The target was a DUF4254 domain-containing protein from Rhodoferax sp.: MQATADDISAFEAAKDCLAYWIDIHNGMIADECGAPMPDIDLLASLRSERSKLARLRAALHISDSAEIARVLGEYGEMLSVWRDQHHPLAA

The starting binder was this nanobody, numbered sequentially: QVQLVESGGGLVQAGGSLRLSCAASERAFNIFNMGWFRQAPGKEREFVAAISWILGSTDYADSVKGRFTISRDNNKNTISLQMNSLKPEDTAVYYCAASYSLDLSSMLGGDLHWGQGTQVTVSS

Modelled complex:
């Protein structure tokens, strides 16, 4: 079965959503690295989460419509709410 | 380093109610999930309840479903645990915990940040 335009659009949106979360983690890691006394355990946790997101993004396949929908529904919703509530401290 | 401060513990008779609170430090924006664990003397620390900081979705241990309610207040960086219909088996030190993972399931198996604990004692 060939991918439709809607399938391609959903796949790209899911990958973009995960890229956004990876970028948010890049920012949190950079902020913590720049702190006077960086929290090593926090940095390890943030890097581990970033790696998990990167692996999820890399493993995503256009034919896996259930996983694409899960990513959009879960990570997409979290991203939308997070952006509405956040970016308070660093701007 | 995140600081978690529990309050609201105490002594209560069976059938009674108690409300626990946990305040998170100013670095709470790195925390995506929070919850409660408890540890009775001589037993392992066990999961009680968790809530997604972003979405507000919840998960509960079977032993507390229908009796305990976890909630959040994003304006105050706090979570609460409303404990109703308390039983002597609920007696434990209750710990607030936080996860930097986006997945709520990380509360069950990830590396967590812990508060100091607050004692809850339910007398017969």
């Amino acid at each position: 079965m060939q991918a439709t335009a809607d399938d391609i659009s959903a796949f790209e949106a899911a990958k973009d959503c995960l890229a956004y979360w990876i970028d948010i983690h890049n920012g949190m890691i950079a902020d913590e690295c720049g702190a006077p006394m960086p929290d090593i355990d926090l940095l390890a946790s943030l890097r581990s989460e970033r790696s998990k997101l990167a692996r999820l993004r890399a493993a995503l396949h256009i034919s896996d419509s259930a996983e694409i929908a899960r990513v959009l529904g879960e990570y997409g919703e979290m991203l939308s709410v997070w952006r509405d509530q956040h970016h308070p401290l660093a701007a | 380093q995140v600081q978690l401060v529990e309050s609201g513990g105490g002594l209560v008779q069976a059938g009674g109610s108690l409300r626990l609170s946990c305040a998170a430090s100013e670095r709470a924006f790195n925390i995506f999930n929070m919850g409660w664990f408890r540890q009775a003397p001589g037993k392992e620390r066990e999961f009680v309840a968790a809530i997604s900081w972003i979405l507000g979705s919840t998960d509960y241990a079977d032993s507390v479903k229908g009796r305990f309610t976890i909630s959040r207040d994003n304006n105050k960086n706090t979570i609460s645990l409303q404990m109703n219909s308390l039983k002597p088996e609920d007696t434990a030190v209750y710990y607030c915990a936080a996860s930097y993972s986006l997945d709520l399931s990380s509360m069950l198996g990830g590396d967590l940040h812990w508060g100091q604990g607050t004692q809850v004692t339910v007398s017969s």

Every structure and binding effect described here came from computation rather than measurement.

In the first step, introducing Ile54→Leu + Asp103→Glu was predicted to raise binding. In CDR2, Leu54 kept isoleucine's hydrophobic partners, the target's Trp21, Met78, Val81 and Trp82. In CDR3, the longer Glu103 gave up a salt bridge to target Lys52 but now lay against Tyr75 as well as hydrogen-bonding to it. Either replacement could have helped, and this design became the incumbent.

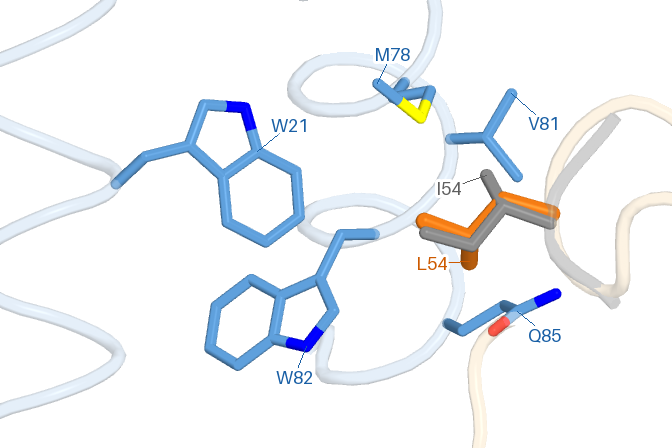
Ile54→Leu, with the old side chain gray, the new one orange, and target Trp21, Met78, Val81 and Trp82 blue. Each close-up shows one of several predicted models, with close polar atoms joined by dashes; the text goes by what most predictions agree on, which may be fewer bonds.

Relative to that incumbent, Phe29→Leu + Leu55→Arg made a much poorer predicted binder. Arg55 gained a salt bridge to target Glu77, while Leu29 only grazed the target. Binder Arg27 and Tyr100 lost target Leu42, and binder Phe32 lost target Met28, so the new charge pair apparently could not repay the lost packing.

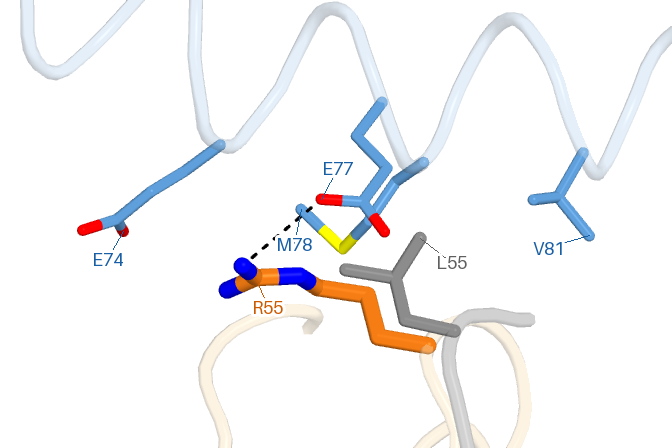
Leu55→Arg beside target Glu77 and Met78.

With Leu54→Val + Tyr100→Met, what we saw was far looser modelled binding. Met100 kept tyrosine's contacts with target Leu42 and Ser45, but the shorter Val54 no longer reached target Trp21. That gap, or the missing ring at position 100, may have been responsible.

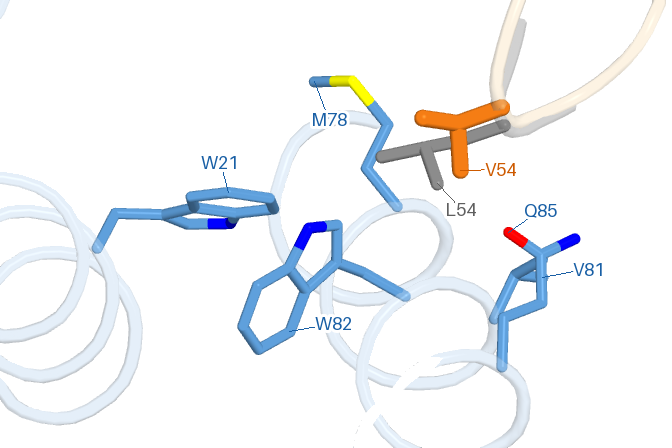
Leu54→Val among target Trp21, Met78, Val81 and Trp82.

The predicted effect of Arg27→Trp + Tyr100→Ile was negative. In CDR1, Arg27 had formed a salt bridge with target Glu32 and rested on Leu42, whereas the uncharged tryptophan found no stable partner. Ile100 also let go of that leucine, keeping only target Ser45.

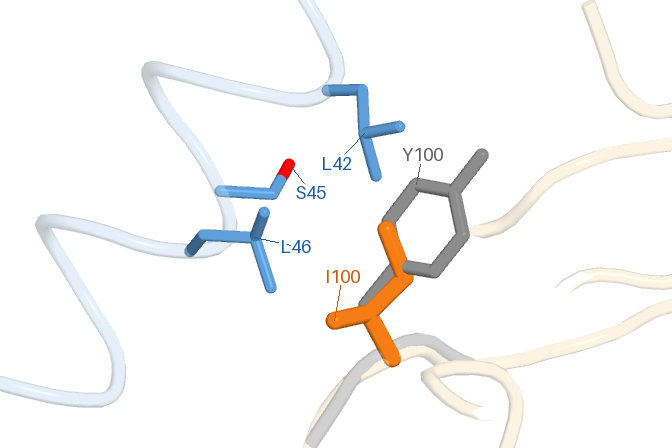
Tyr100→Ile near target Leu42, Ser45 and Leu46.

Introducing Asn30→Asp + Leu54→Pro + Ser101→Glu + His113→Arg sharply lowered computed binding. The nanobody could not be placed reliably, leaving no new contacts to interpret. Proline may have distorted CDR2, or Glu101 may have repelled target Glu49, the serine's hydrogen-bond partner.

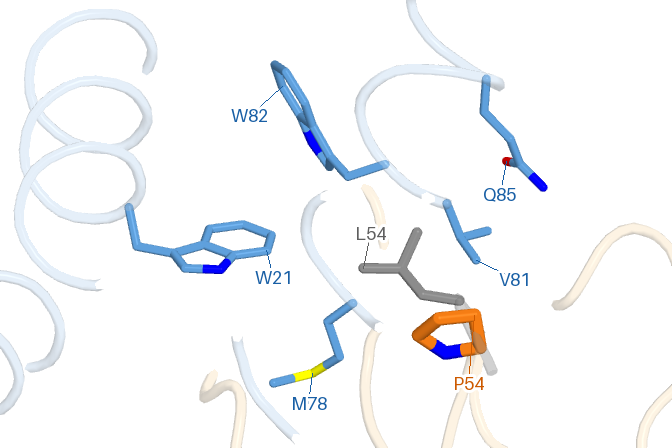
Leu54→Pro with target Trp21, Met78, Val81 and Trp82.

Against the incumbent, Phe29→Ala + Ser52→Asn + Trp53→Leu + Tyr100→Phe made a better predicted binder and was carried forward. Phe100 retained target Leu42 and Ser45 without the hydroxyl, Ala29 and Asn52 merely brushed the target, and binder position 53 still had no lasting contact. Binder Arg27 and Asn30 even lost target Leu42, so the contacts did not explain the gain.

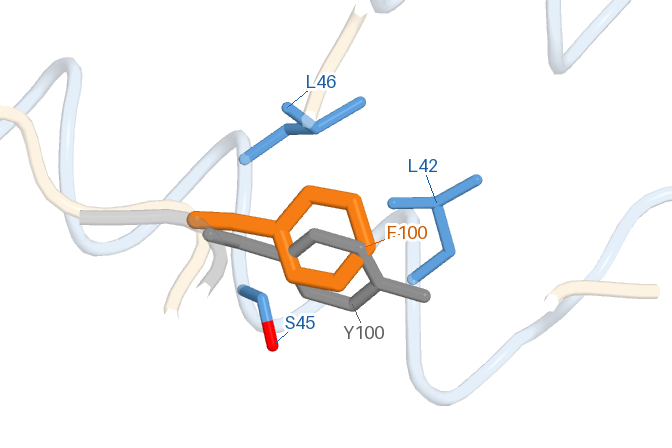
Tyr100→Phe near target Leu42, Ser45 and Leu46.

When Asn30→Ser + Ile31→Pro went in, we saw tighter modelled binding, and both joined the incumbent. Neither new residue held on to the target, although Asn30 had touched its Met28. Elsewhere, binder Val2 gained a backbone hydrogen bond to target Asp39, and both it and binder Arg27 settled against target Leu42. Proline restricts the backbone, so a better-positioned CDR1 was one plausible explanation.

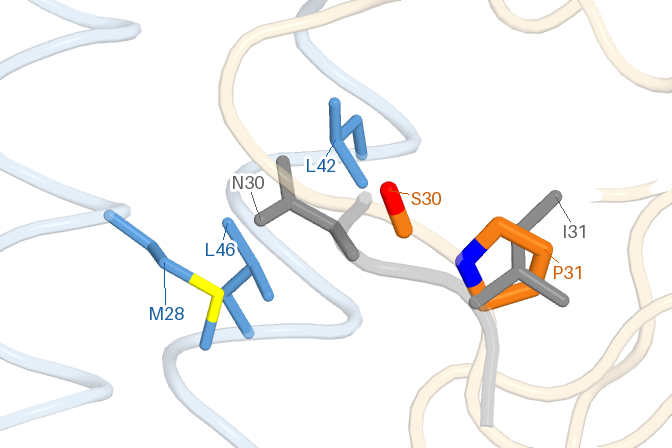
Asn30→Ser + Ile31→Pro with target Met28, Leu42 and Leu46.

The computed effect of Arg27→His + Leu102→Phe was strongly negative. His27 lost the salt bridge to target Glu32. Phe102 still occupied leucine's site among target Trp21, His25, Leu53, Tyr75 and Met78, but binder Leu54 lost target Trp21, and binder Glu103 its hydrogen bond to target Tyr75. The larger ring may have pushed its neighbours out of place.

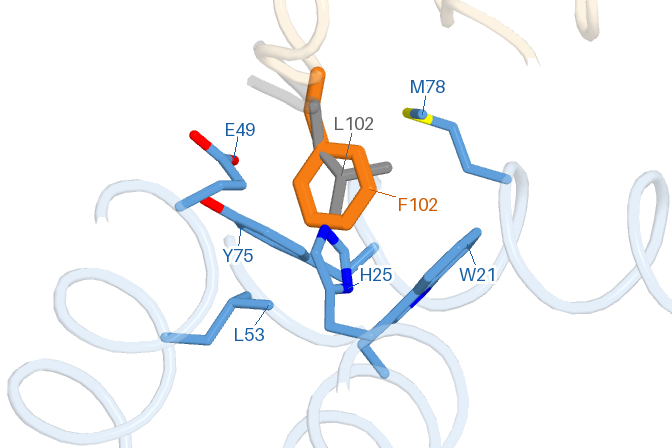
Leu102→Phe among target Trp21, His25, Leu53, Tyr75 and Met78.

Introducing Leu55→Tyr + Ser101→Met was predicted to lower binding greatly. Tyr55 covered target Glu77 and Met78, as leucine had. Met101 lay against target Ser48 and Glu49 but lacked serine's hydrogen bond to the latter, suggesting that this carboxylate preferred a small hydroxyl to a greasy chain.

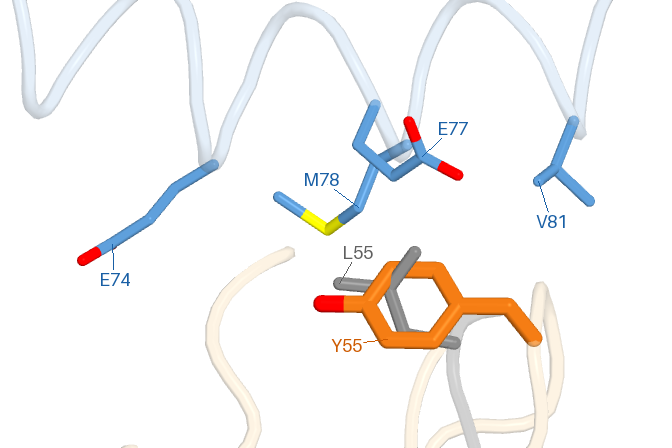
Leu55→Tyr beside target Glu77 and Met78.

Compared with the incumbent, Leu54→Phe + Ser101→Pro gave a far poorer modelled binder. Phe54 reached target Gln85 at the expense of Trp21. Pro101, with neither a hydroxyl nor a backbone NH to donate, lost the hydrogen bond to target Glu49. Either loss could have mattered.

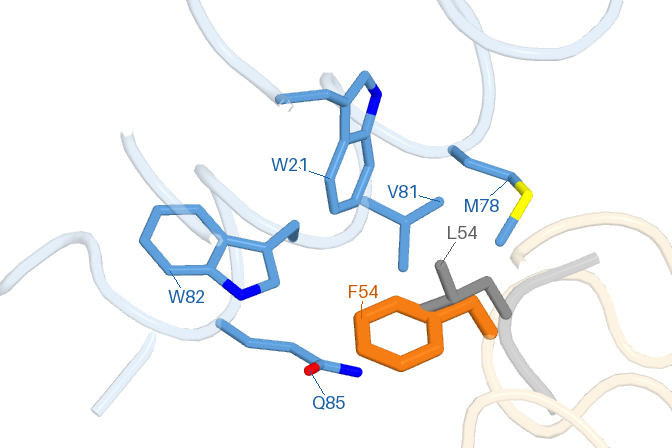
Leu54→Phe among target Trp21, Met78, Trp82 and Gln85.

With Ala29→Phe + Phe100→Tyr + Glu103→Asp + Met107→Leu, we saw looser predicted binding. In the incumbent, Ala29 and Phe100 now both touched target Leu42 and Leu46, and their replacements did likewise, while position 107 stayed off the interface. The shorter Asp103 traded glutamate's salt bridge, by then with target Arg70, for one with Lys52. That trade may have hurt, as may the loss of target Leu42 by binder Arg27.

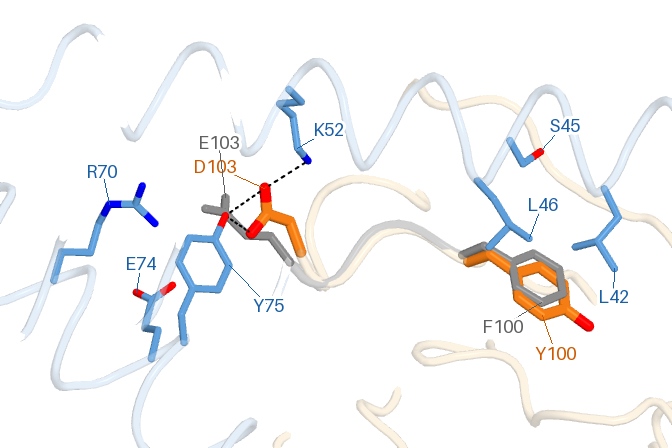
Phe100→Tyr + Glu103→Asp with target Leu42, Leu46, Lys52, Arg70 and Tyr75.

The effect of Asn52→Gln + Leu54→Lys on computed binding was negative. Gln52 made fuller contact with target Met78. Lys54 hydrogen-bonded to target Gln85 but abandoned Trp21, Met78 and Trp82, probably because its charge was ill suited to that nonpolar patch.

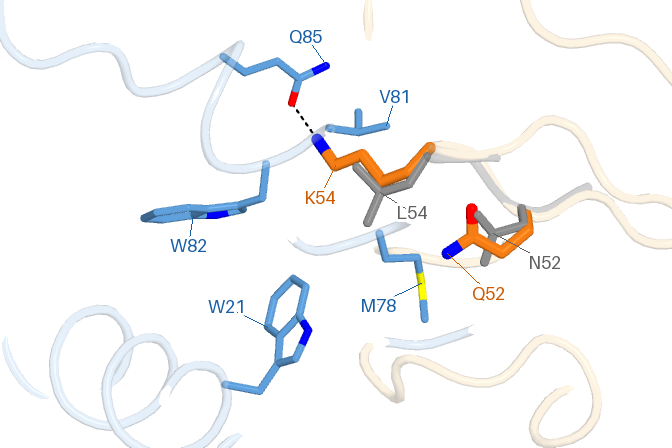
Asn52→Gln + Leu54→Lys near target Trp21, Met78, Val81 and Gln85.

Introducing Phe32→Leu + Leu54→Thr + Phe100→Trp + Leu102→Ile lowered predicted binding steeply. Leu32 lost the contacts that phenylalanine had made with target Trp21, His25 and Met28, and the differently branched Ile102 missed target Leu53. Thr54 fell short of target Trp21, while Trp100 kept its predecessor's partners. Thinner hydrophobic packing at several places was the likely cost.

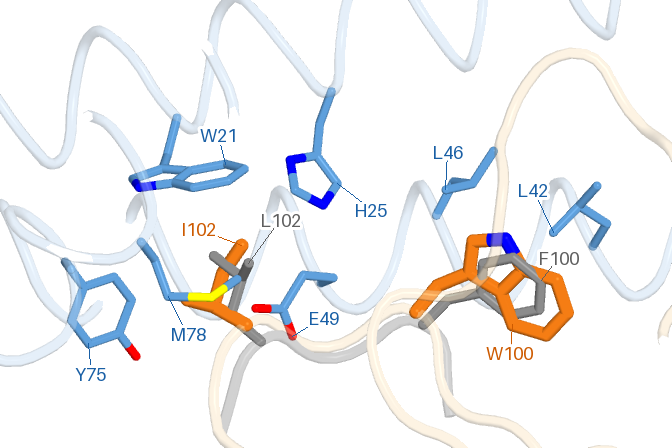
Phe100→Trp + Leu102→Ile with target Trp21, His25, Leu42, Leu46 and Tyr75.

Relative to the incumbent, Ala29→Gln + Asn52→Val made a much weaker binder in the prediction. Ala29 had nestled against target Met28, Leu42 and Leu46, but the polar glutamine kept only Met28. Val52 skimmed target Met78, as asparagine had, and binder Leu54 lost target Trp21. Since phenylalanine had preserved alanine's contacts, polarity may have mattered more than size at position 29.

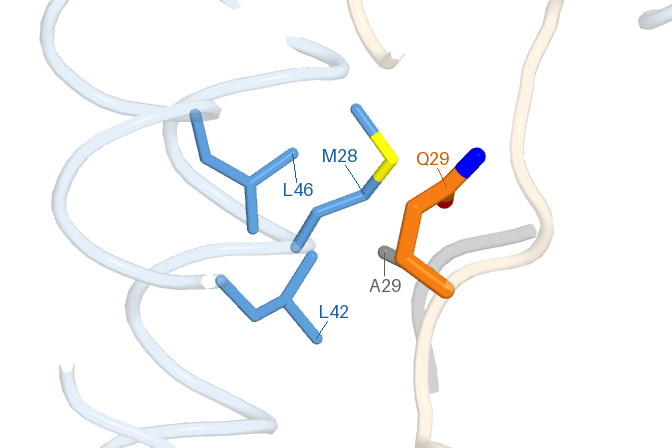
Ala29→Gln beside target Met28, Leu42 and Leu46.

When Leu54→Ile + Leu102→Phe went in, modelled binding became far looser. Ile54 lost target Trp21 and Trp82, and Phe102 lost target Trp21, His25 and Leu53. Isoleucine had reached both tryptophans in the starting design, so suspicion fell on the bulky Phe102, though this step did not isolate it.

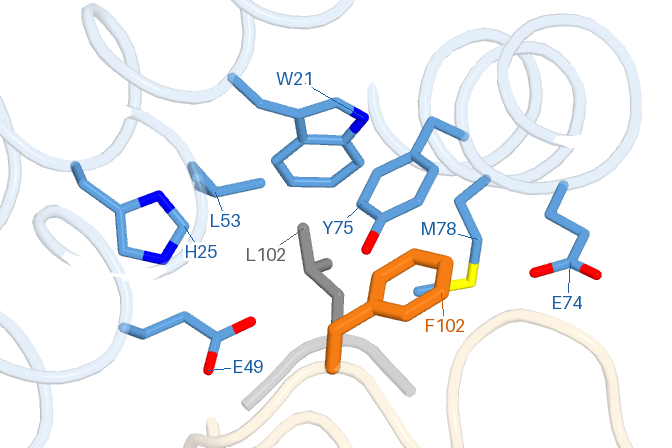
Leu102→Phe with target Trp21, His25, Glu49, Leu53 and Tyr75.

The predicted effect of Ala29→Glu + Phe100→Leu was negative. The charged Glu29 left target Leu42 and Leu46, and the smaller Leu100 made only glancing contacts where the ring had covered those leucines. Binder Val2 and Arg27 also came off target Leu42, which presumably left that patch poorly buried.

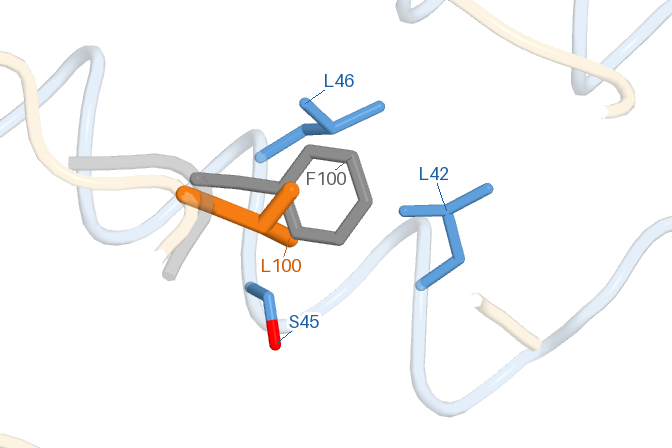
Phe100→Leu near target Leu42, Ser45 and Leu46.

Introducing Arg27→Lys + Phe32→Val + Phe100→Ile + Leu102→Ala was computed to lower binding severely. Despite its charge, Lys27 did not keep the salt bridge to target Glu32. Val32 and Ala102 both lost target Trp21 and His25, and Ile100 lost target Leu42. The smaller side chains probably left hollows across the interface.

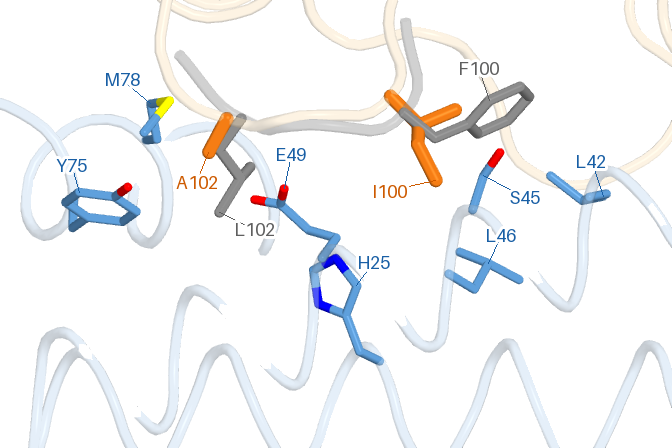
Phe100→Ile + Leu102→Ala with target His25, Leu42, Leu46, Tyr75 and Met78.

The best design was therefore the incumbent from the seventh step, carrying Phe29→Ala + Asn30→Ser + Ile31→Pro + Ser52→Asn + Trp53→Leu + Ile54→Leu + Tyr100→Phe + Asp103→Glu. It was predicted to bind far better than the start, and its sequence was: QVQLVESGGGLVQAGGSLRLSCAASERAASPFNMGWFRQAPGKEREFVAAINLLLGSTDYADSVKGRFTISRDNNKNTISLQMNSLKPEDTAVYYCAASFSLELSSMLGGDLHWGQGTQVTVSS

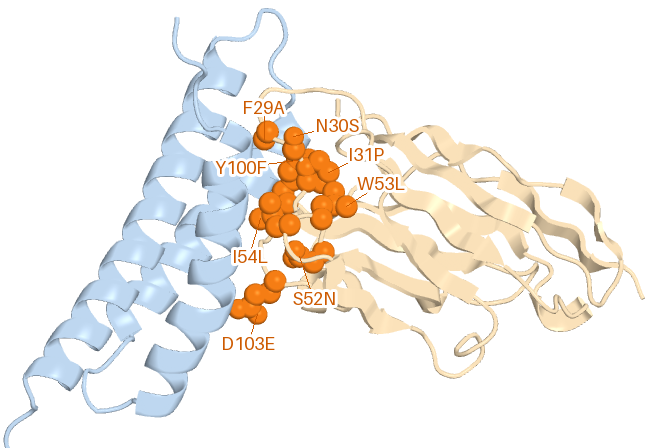
The final complex, with the target pale blue, the binder pale orange, and side chains that differ from the start as orange spheres.

Because replacements always came in groups, the preference at any one position remained an inference. The predictions favored a binder that covered two hydrophobic areas of the target. Around the target's Trp21 and Met78, they preferred an aromatic Phe32 and leucines at binder positions 54, 55 and 102. Over the target's Leu42 and Leu46, they preferred the binder's small, nonpolar Ala29 and aromatic Phe100, with Ser30 and Pro31 perhaps shaping CDR1. The favored polar links joined binder Arg27 to target Glu32, binder Ser101 and the Leu102 backbone to target Glu49, and binder Glu103 to target Arg70 and Tyr75.

The predictions went against designs with polar or charged residues at binder positions 29 and 54, a different size or branching at 54 or 102, or no ring at 32 or 100, and against those that gave up Arg27 or Ser101. They also disfavored gaining a salt bridge or hydrogen bond at the price of hydrophobic packing, and every step in which binder position 54 lost the target's Trp21 was predicted to bind worse.